Researcher: The target is a transglycosylase SLT domain-containing protein from Gammaproteobacteria.

Target sequence: MNKAQVFRETVIQPVLARLGEENLAAEELLLGTAVQESLNFMYRRQVGEGPAKGYFQMEPSTHNDIWDNYLKYRQALANDILSFLSNVNANKIDELETNDKYATAMARVHYMRVSAPLPKAGDIAAQARYWKQYYNTPLGKGVPHEYIEKWNKYVIGTTP

Starting minibinder: MTSATREALRRLARDPRFSAAMLGIIDAETDEEFEGPYREAQRLAPDSPEMQRLLRELEEEHRQ

Predicted starting complex, target first:
């Protein structure tokens, strides 16, 4: 319970503030995505067997597509994203695994590419379907029900 | 977490050293990894009873 709240306050909120994106809908979606993808912050430190990196489990191919086909055309946003890197020469793929603010920023940008509006704050079921449709994708193994269960368990603190 | 604790956390997290300590607490898998960031967070928030309580709760969660 407290890990998710600490991550929200110390990582997600500062990232959104830097991006000019302070809003509760984005904050909740990013928190739920991280909790779902990392099983409440368990996976970042395990030896990776698949290509996905960090608490948001972004694949290098997705990361590179965001830079090549989205951020390339949005220099102000790109500069904000670069400001999260440990240094100007940091390897961005390594940073996905080790730099939670950079990983959070890239996850936010991934959702920015989606034309459908963010689900409203508080509507966790809608957020779970949005995550499934646009982040995990229909071909991914996760399901909205798991997202909702993890939110209830790790963010709210209720047990099934 | 109370709104008072959330506000204290938000204020203290403006300090990059405090943010890094809190991330180290989240990331810690062993007692050895937990100890340093935990003590640093305590040191950086000596006058915040809300934060000292949150840190004790995070220690309890780590032990589970």
């Amino acid at each position: 319970m407290n890990k998710a709240q600490v991550f929200r306050e110390t990582v997600i909120q500062p990232v959104l503030a830097r991006l000019g994106e302070e809003n509760l809908a984005a904050e909740e979606l990013l928190l739920g995505t991280a909790v779902q993808e990392s099983l409440n912050f368990m996976y970042r430190r395990q030896v990776g067997e698949g290509p996905a990196k960090g608490y948001f489990q972004m694949e290098p191919s997705t990361h590179n597509d965001i830079w090549d086909n989205y951020l390339k055309y949005r220099q102000a946003l790109a500069n904000d994203i670069l400001s999260f890197l440990s240094n100007v020469n940091a390897n961005k793929i390594d940073e996905l695994e080790t730099n939670d603010k950079y990983a959070t920023a890239m996850a936010r940008v991934h959702y920015m590419r989606v034309s459908a509006p963010l689900p409203k704050a508080g509507d966790i079921a809608a957020q779970a379907r949005y995550w499934k449709q646009y982040y995990n994708t229909p071909l991914g193994k996760g399901v909205p029900h798991e997202y909702i269960e993890k939110w209830n368990k790790y963010v709210i603190g209720t047990t099934p | 977490m109370t709104s008072a604790t959330r506000e204290a956390l938000r204020r203290l997290a403006r300090d990059p050293r405090f943010s890094a300590a809190m991330l180290g607490i989240i990331d810690a898998e062993t007692d050895e990894e937990f100890e340093g960031p935990y003590r640093e967070a305590q040191r950086l928030a000596p006058d915040s009873p809300e934060m000292q309580r949150l840190l004790r709760e995070l220690e309890e969660e780590h032990r589970q």

All structures and binding effects discussed here are computed, not measured.

In the binder, Arg6 forms a salt bridge with target Glu9, and Leu54 rests against target Asn2. Arg6→Glu/Leu54→Tyr: keep or toss, binding-wise?

Modeller: Toss; predicted binding is far worse, with no reliable bound arrangement. Glutamate probably repels target Glu9, and tyrosine may crowd target Asn2, but the two effects cannot be separated.

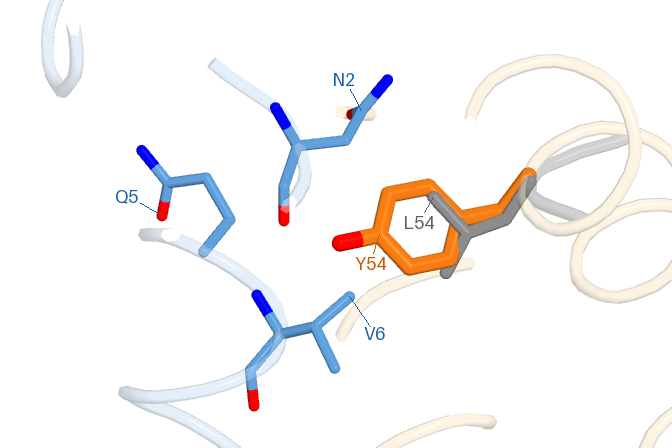
Leu54→Tyr is overlaid on the parent's pose, with the old side chain gray, the new one orange, and target Asn2, Gln5 and Val6 blue. Here and below, any dashes link polar atoms that lie close in one sampled model; only those that persist from model to model count as bonds in the text.

Researcher: Binder Glu29, in a loop, grazes target Met42 and Gln46, while Leu58 in binder helix 4 contacts target Asn2 and Val6. Comment on whether Glu29→Trp/Leu58→Ala favours or disfavours binding.

Modeller: It strongly disfavours predicted binding, and the binder's placement becomes uncertain. Alanine may leave a gap beside target Val6, or tryptophan may fit poorly at the loop.

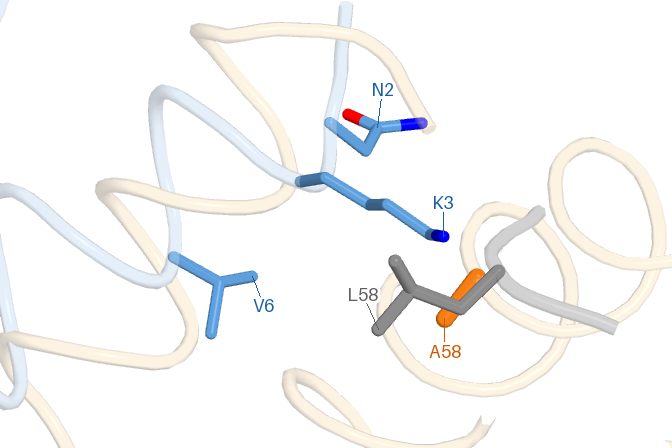
Leu58→Ala is overlaid on the parent's pose near target Asn2, Lys3 and Val6.

Researcher: Binder Ser19 just reaches target Thr10 and Lys101, and binder Glu57 hydrogen-bonds to target Asn2. Tell me if Ser19→Ala/Glu57→Arg compromises binding.

Modeller: Yes, modelled binding is severely compromised, and no convincing complex emerges. Placing a positive charge near the target's amino terminus could be costly, though the loss of the serine hydroxyl may also matter.

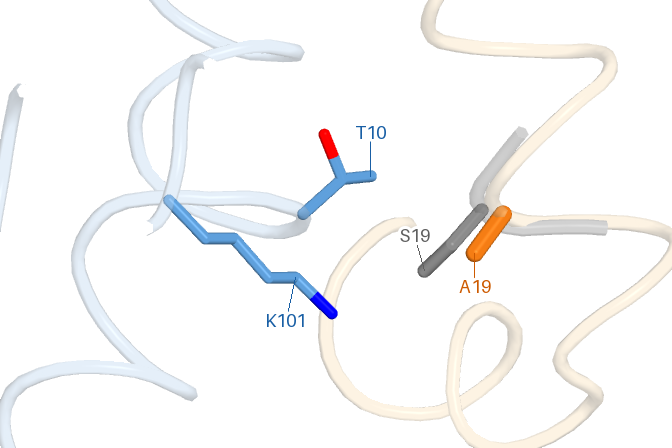
Ser19→Ala is overlaid on the parent's pose beside target Thr10 and Lys101.

Researcher: Binder Asp27 pairs with target Arg44, hydrogen-bonds to target Tyr55 and lies near target Asp100. Binder Leu58 meets target Asn2 and Val6. If we make Asp27→Tyr/Leu58→Trp, do we lose affinity?

Modeller: Yes, predicted affinity falls sharply, leaving no trustworthy contacts to examine. Either aromatic ring may need more room than its site offers.

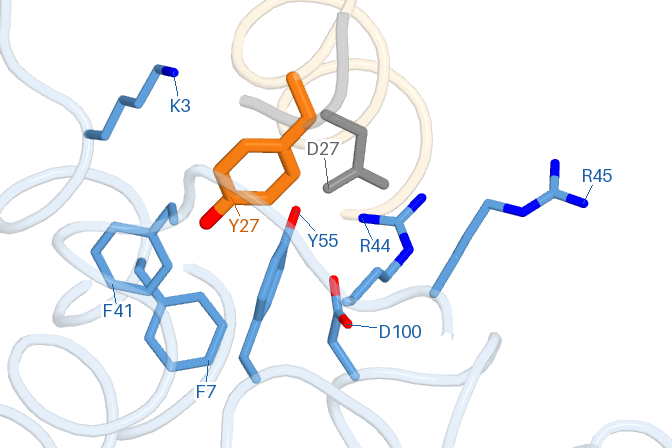
Asp27→Tyr is shown with target residues including Phe41, Arg44, Tyr55 and Asp100.

Researcher: Binder Glu57 has that hydrogen bond to target Asn2. If we introduce Glu57→Asp, should we expect the binder to improve?

Modeller: No, expect no meaningful change, so the parent stays. The shorter aspartate only skims target Asn2, while binder Asp27 gains packing against target Arg44. That hydrogen bond appears dispensable, at least with the charge preserved.

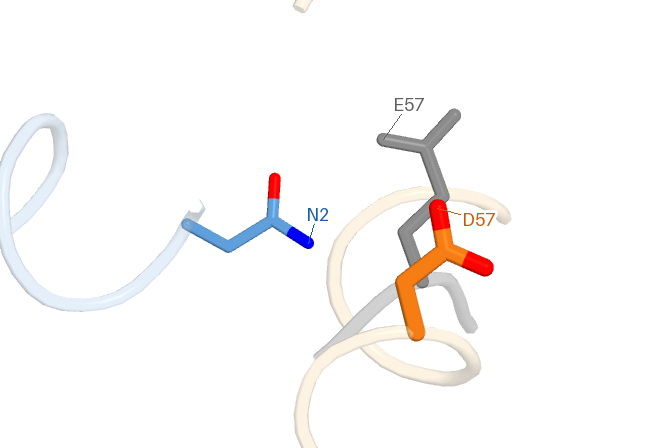
Glu57→Asp is shown beside target Asn2.

Researcher: Binder Glu29 makes only glancing contact with target Met42 and Gln46. Glu29→Phe: keep or toss?

Modeller: Toss; computed binding worsens greatly, and the binder has no dependable placement. Glutamate's sparse contacts don't explain so large a drop, although this loop may be ill suited to a bulky hydrophobic ring.

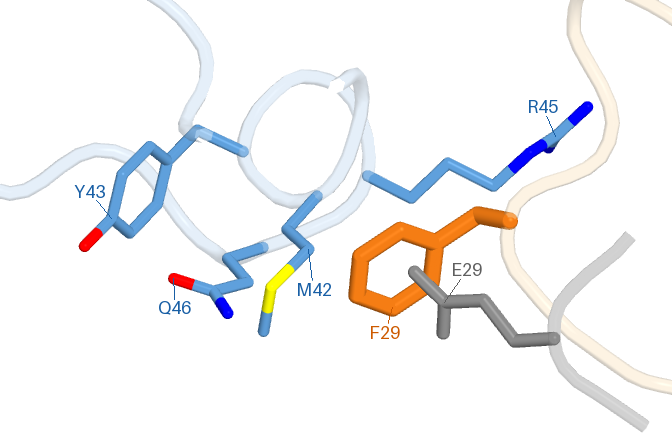
Glu29→Phe is overlaid on the parent's pose near target Met42, Tyr43, Arg45 and Gln46.

Researcher: Ala13 in binder helix 1 sits against target Thr10. Does Ala13→Tyr favour or disfavour binding?

Modeller: It disfavours binding in the prediction, and the docking is uncertain. Alanine's methyl group already reaches the target, so there is probably little space for a ring.

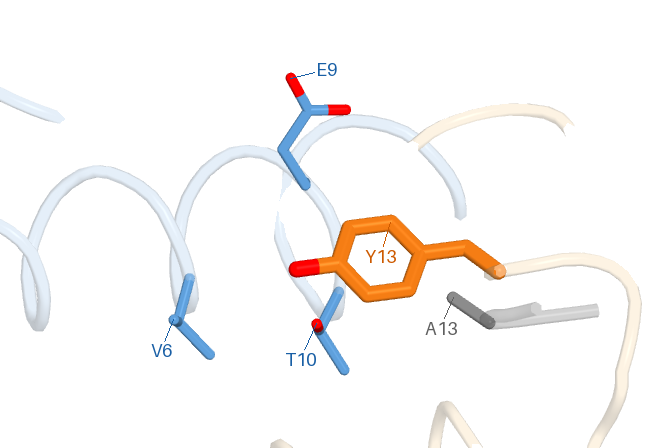
Ala13→Tyr is shown with target Val6, Glu9 and Thr10.

Researcher: Ser19 in binder helix 2 lightly brushes target Thr10 and Lys101. Tell me if Ser19→Tyr compromises binding.

Modeller: It doesn't; it greatly strengthens predicted binding, and this design becomes the parent. Tyrosine lies against target Thr10, Val11 and Lys101. Binder Glu61 gains a hydrogen bond to the backbone of target Lys3, while binder Leu23 loses its packing against target Val11. The ring likely covers nonpolar surface that serine is too small to bury.

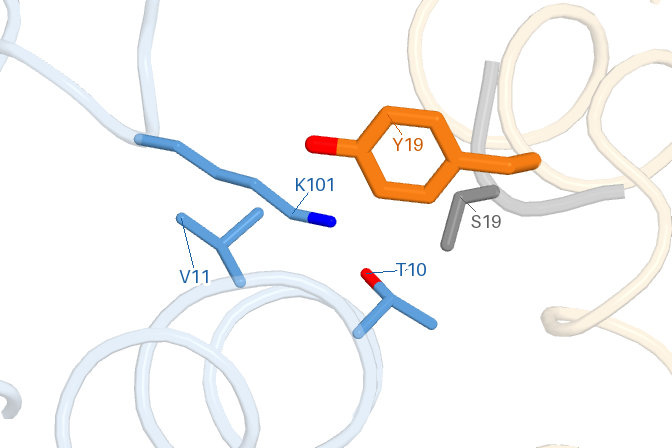
Ser19→Tyr is shown with target Thr10, Val11 and Lys101.

Researcher: In this parent, binder Ala13 still touches target Thr10. If we make Ala13→Leu, do we lose affinity?

Modeller: Yes, modelled affinity falls. Leucine keeps that contact, and new hydrogen bonds appear elsewhere, to target Thr10, Arg44 and Tyr55. However, binder Leu9 loses packing against target Val6 and Thr10, as does binder Ile26 against target Phe7. The larger side chain may prop the surfaces apart, which would also fit the tyrosine result here.

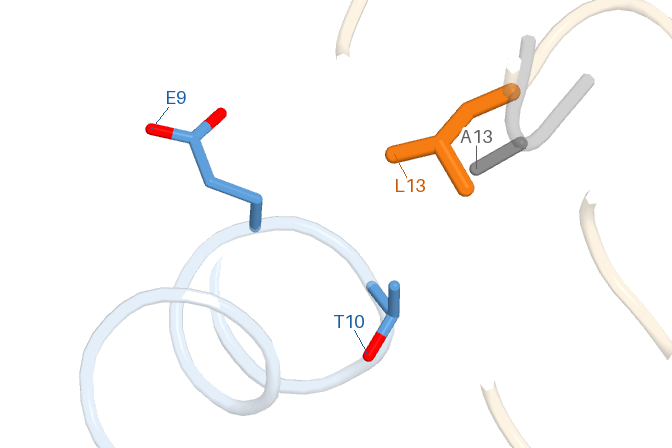
Ala13→Leu is shown beside target Glu9 and Thr10.

Researcher: Binder Arg10 makes a salt bridge with target Glu9, and binder Glu29 grazes target Met42. Should we expect Arg10→Phe/Glu29→Asn to improve the binder?

Modeller: No, expect a steep decline, without a well-defined complex. Removing a positive partner for target Glu9 is a plausible cause, but the asparagine could contribute too.

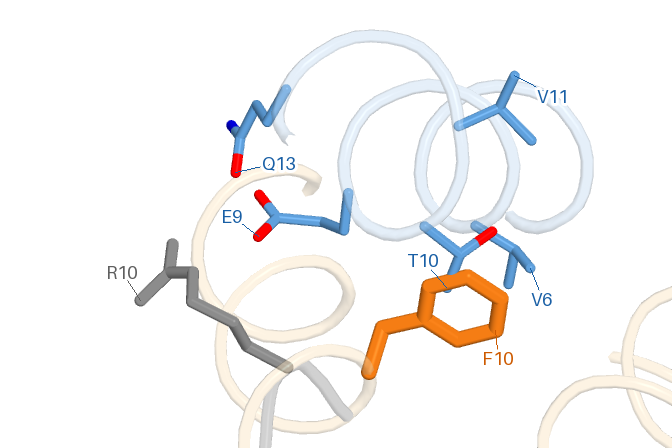
Arg10→Phe is overlaid on the parent's pose near target Glu9, Thr10 and Gln13.

Researcher: Binder Asp27 bonds with target Arg44 and Tyr55. Binder Glu61 hydrogen-bonds to target Asn2 and to the target backbone there and at Lys3. Asp27→Leu/Glu61→Tyr: keep or toss?

Modeller: Toss; predicted binding is much poorer, and the new contacts are unclear. Tyrosine probably cannot reproduce the carboxylate's hydrogen bonds at the start of the target helix, though leucine's share of the loss is unknown.

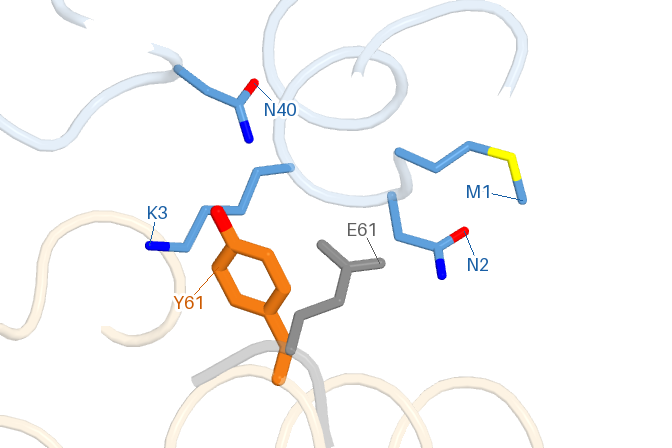
Glu61→Tyr is overlaid on the parent's pose near target Met1, Asn2, Lys3 and Asn40.

Researcher: Binder Glu29 scarcely reaches target Met42, and binder Glu57 hydrogen-bonds to target Asn2. Comment on whether Glu29→Arg/Glu57→Asp favours or disfavours binding.

Modeller: It favours predicted binding, and both substitutions carry forward. Each hydrogen-bonds to the target backbone, arginine at Met42 and aspartate at Met1. The binder's Met1 and Leu9 now contact target Met1, while some contacts with target Asn2 and Gln5 disappear. Arginine's reach may be what helps, since Glu57→Asp alone is neutral in the starting design, but neither substitution is isolated in this parent.

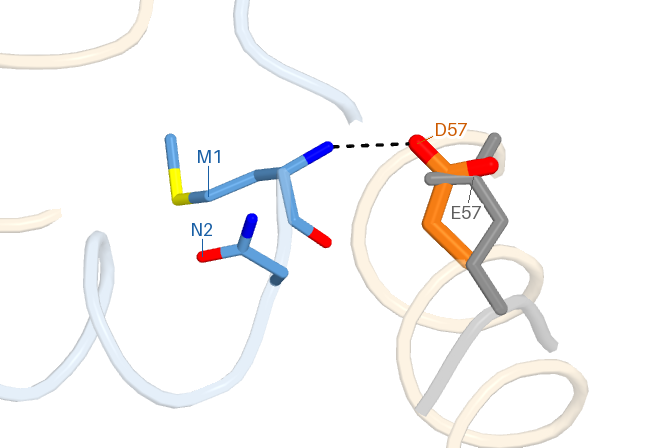
Glu57→Asp is shown with target Met1 and Asn2.

Researcher: Binder Asp27 retains its salt bridge to target Arg44 and hydrogen bond to target Tyr55, with target Asp100 nearby. Tell me if Asp27→Gly compromises binding.

Modeller: It doesn't; it strengthens modelled binding, giving a new parent. Glycine gives up both bonds and only brushes target Phe41 and Tyr55, and binder Arg10 loses contact with target Gln13. Relief from repulsion by target Asp100, or from the cost of stripping water off a carboxylate, may outweigh those losses.

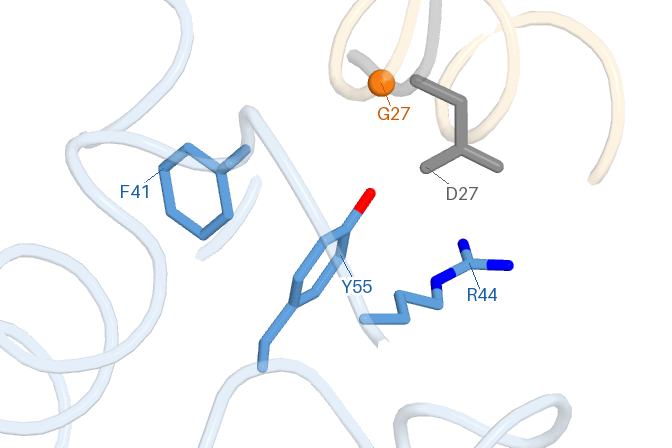
Asp27→Gly is shown with target Phe41, Arg44 and Tyr55.

Researcher: Binder Asp57 hydrogen-bonds to the backbone of target Met1, and binder Leu58 nestles among target Asn2, Lys3 and Val6. If we make Asp57→Leu/Leu58→Phe, do we lose affinity?

Modeller: Yes, computed affinity drops a long way, with no credible binding mode. Leucine's side chain cannot accept the hydrogen bond, and phenylalanine may overfill the neighbouring site. Either could be responsible.

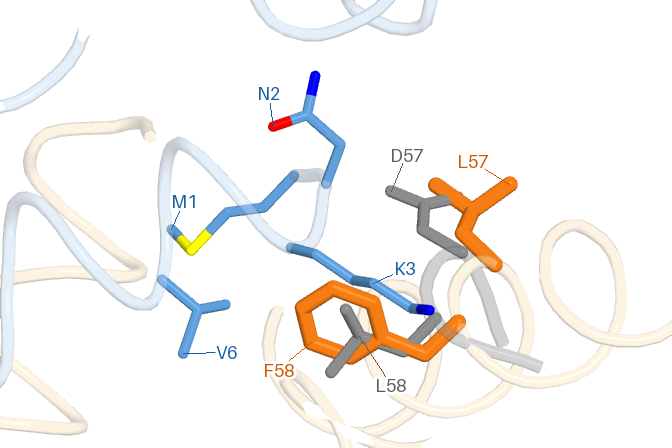
Asp57→Leu/Leu58→Phe is overlaid on the parent's pose near target Met1, Asn2, Lys3 and Val6.

Researcher: Take binder Leu58 alone, against target Asn2, Lys3 and Val6. If we introduce Leu58→Tyr, should we expect improvement?

Modeller: No, expect a large decline, with the binder's position unresolved. This single substitution shows that the site is sensitive in its own right. A long, flat ring probably cannot fit where branched leucine does.

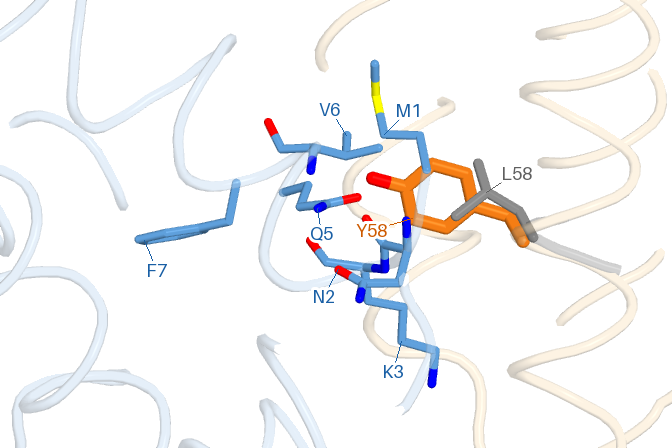
Leu58→Tyr is overlaid on the parent's pose near target Asn2, Lys3, Val6 and Phe7.

Researcher: Binder Gly27 lies just within reach of target Phe41 and Tyr55. Gly27→Ala: keep or toss?

Modeller: Either. Predicted binding is essentially unaffected, and the parent keeps glycine. Alanine lightly touches target Phe41, Arg44 and Tyr55, and binder Arg10 regains contact with target Gln13. Being small and uncharged seems to matter more here than glycine's flexibility.

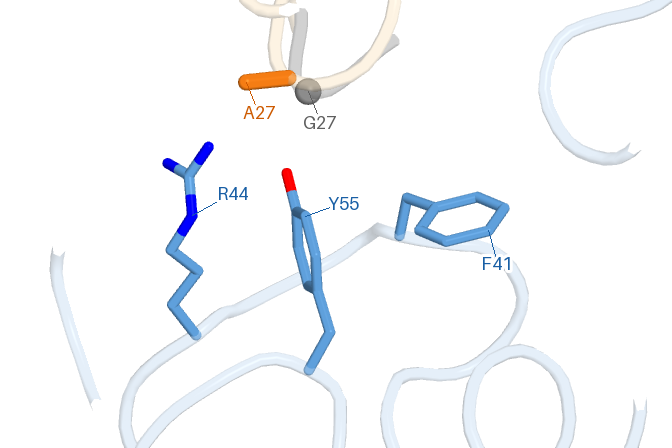
Gly27→Ala is shown with target Phe41, Arg44 and Tyr55.

Researcher: Leu23 in binder helix 2 has marginal contact with target Val11 and Asp100. Does Leu23→Val favour or disfavour binding?

Modeller: It does neither in the prediction, so leucine stays. Valine skims target Arg44 and Asp100, and binder Ile26 loses packing against target Lys3. Both leucine and valine probably contribute little from this peripheral position.

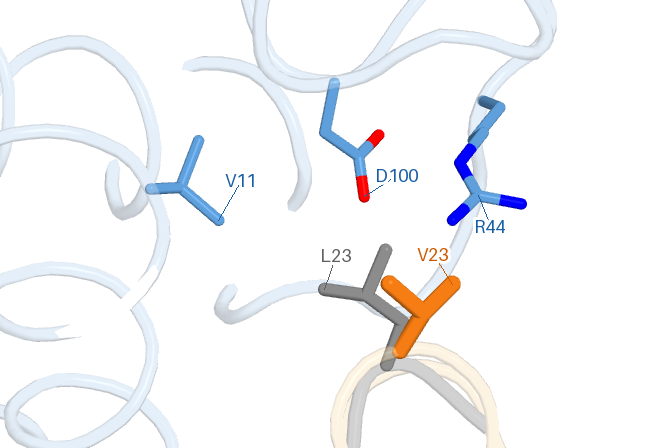
Leu23→Val is shown with target Val11, Arg44 and Asp100.

Researcher: Binder Leu58 fills the space beside target Asn2, Lys3 and Val6. Tell me if Leu58→Asp compromises binding.

Modeller: Yes, predicted binding is badly compromised, and no reliable complex results. Despite the nearby lysine, the site seems to need nonpolar packing, and aspartate would put a charge against target Val6.

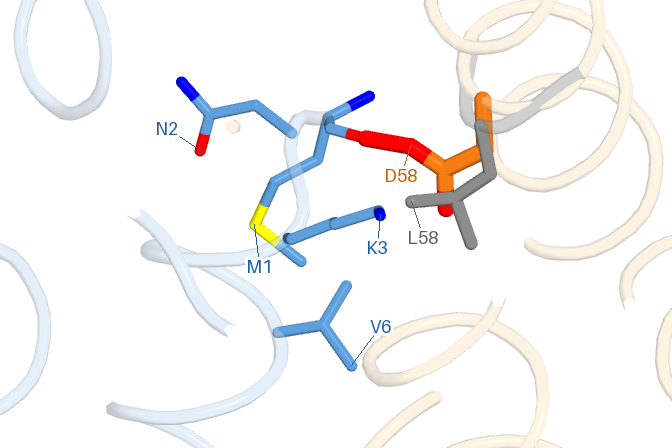
Leu58→Asp is shown with target Met1, Asn2, Lys3 and Val6.

Researcher: Binder Met1 touches target Met1 and Glu9, while Ile26 in binder helix 2 sits among target Lys3, Val6, Phe7 and Phe41. If we make Met1→Gly/Ile26→Asp, do we lose affinity?

Modeller: Yes, expected affinity falls steeply, and the binder cannot be placed with confidence. Burying a charge in that largely hydrophobic patch is probably costly, though losing the methionine side chain may add to the damage.

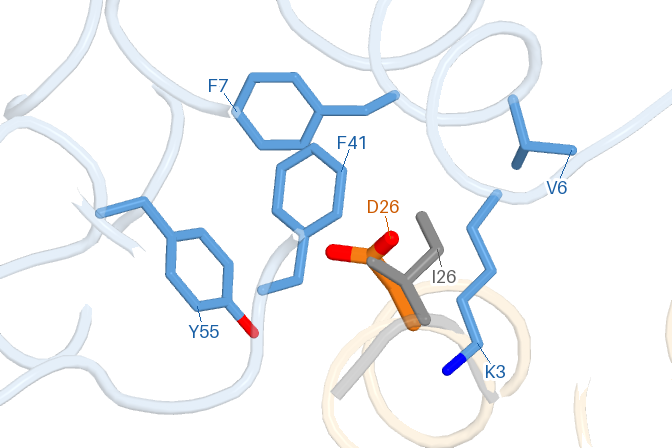
Ile26→Asp is overlaid on the parent's pose near target Lys3, Val6, Phe7 and Phe41.

Researcher: Which design ranks best overall?

Modeller: The one carrying Ser19→Tyr/Asp27→Gly/Glu29→Arg/Glu57→Asp. Its predicted binding is far better than the starting design's, and its interface is modelled with confidence.

Its sequence: MTSATREALRRLARDPRFYAAMLGIIGARTDEEFEGPYREAQRLAPDSPEMQRLLRDLEEEHRQ

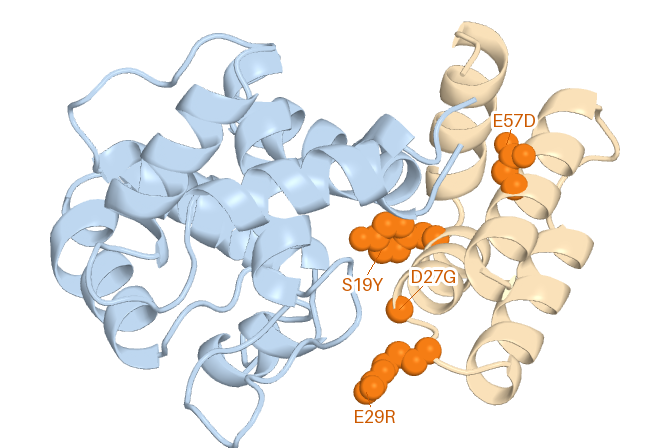
The whole complex is shown with the target pale blue, the binder pale orange, and side chains that differ from the start as orange spheres.

Researcher: What does this target want from a binder?

Modeller: The predictions favour close nonpolar packing along the target helix from Lys3 to Val11, extending to target Phe41. Binder Leu9, Met22, Ile26 and Leu58 surround target Val6, and binder Tyr19 covers target Thr10, Val11 and Lys101. Size needs matching to each binder site: tyrosine at 19, alanine at 13, leucine at 58, and glycine or alanine at 27.

Around that core, the favoured binder has Arg6 and Arg10 beside target Glu9, Asp57 and Glu61 accepting hydrogen bonds from the target's amino-terminal backbone, and Arg29 against target Met42. Support for these polar choices, and for Ile26, rests mainly on contacts and paired substitutions, so it is less certain.

The predictions argue against bulk at binder position 13, aromatic rings at 29 or 58, and acidic side chains in the hydrophobic core. They also disfavour aspartate at 27, near target Asp100, even though it forms a salt bridge there.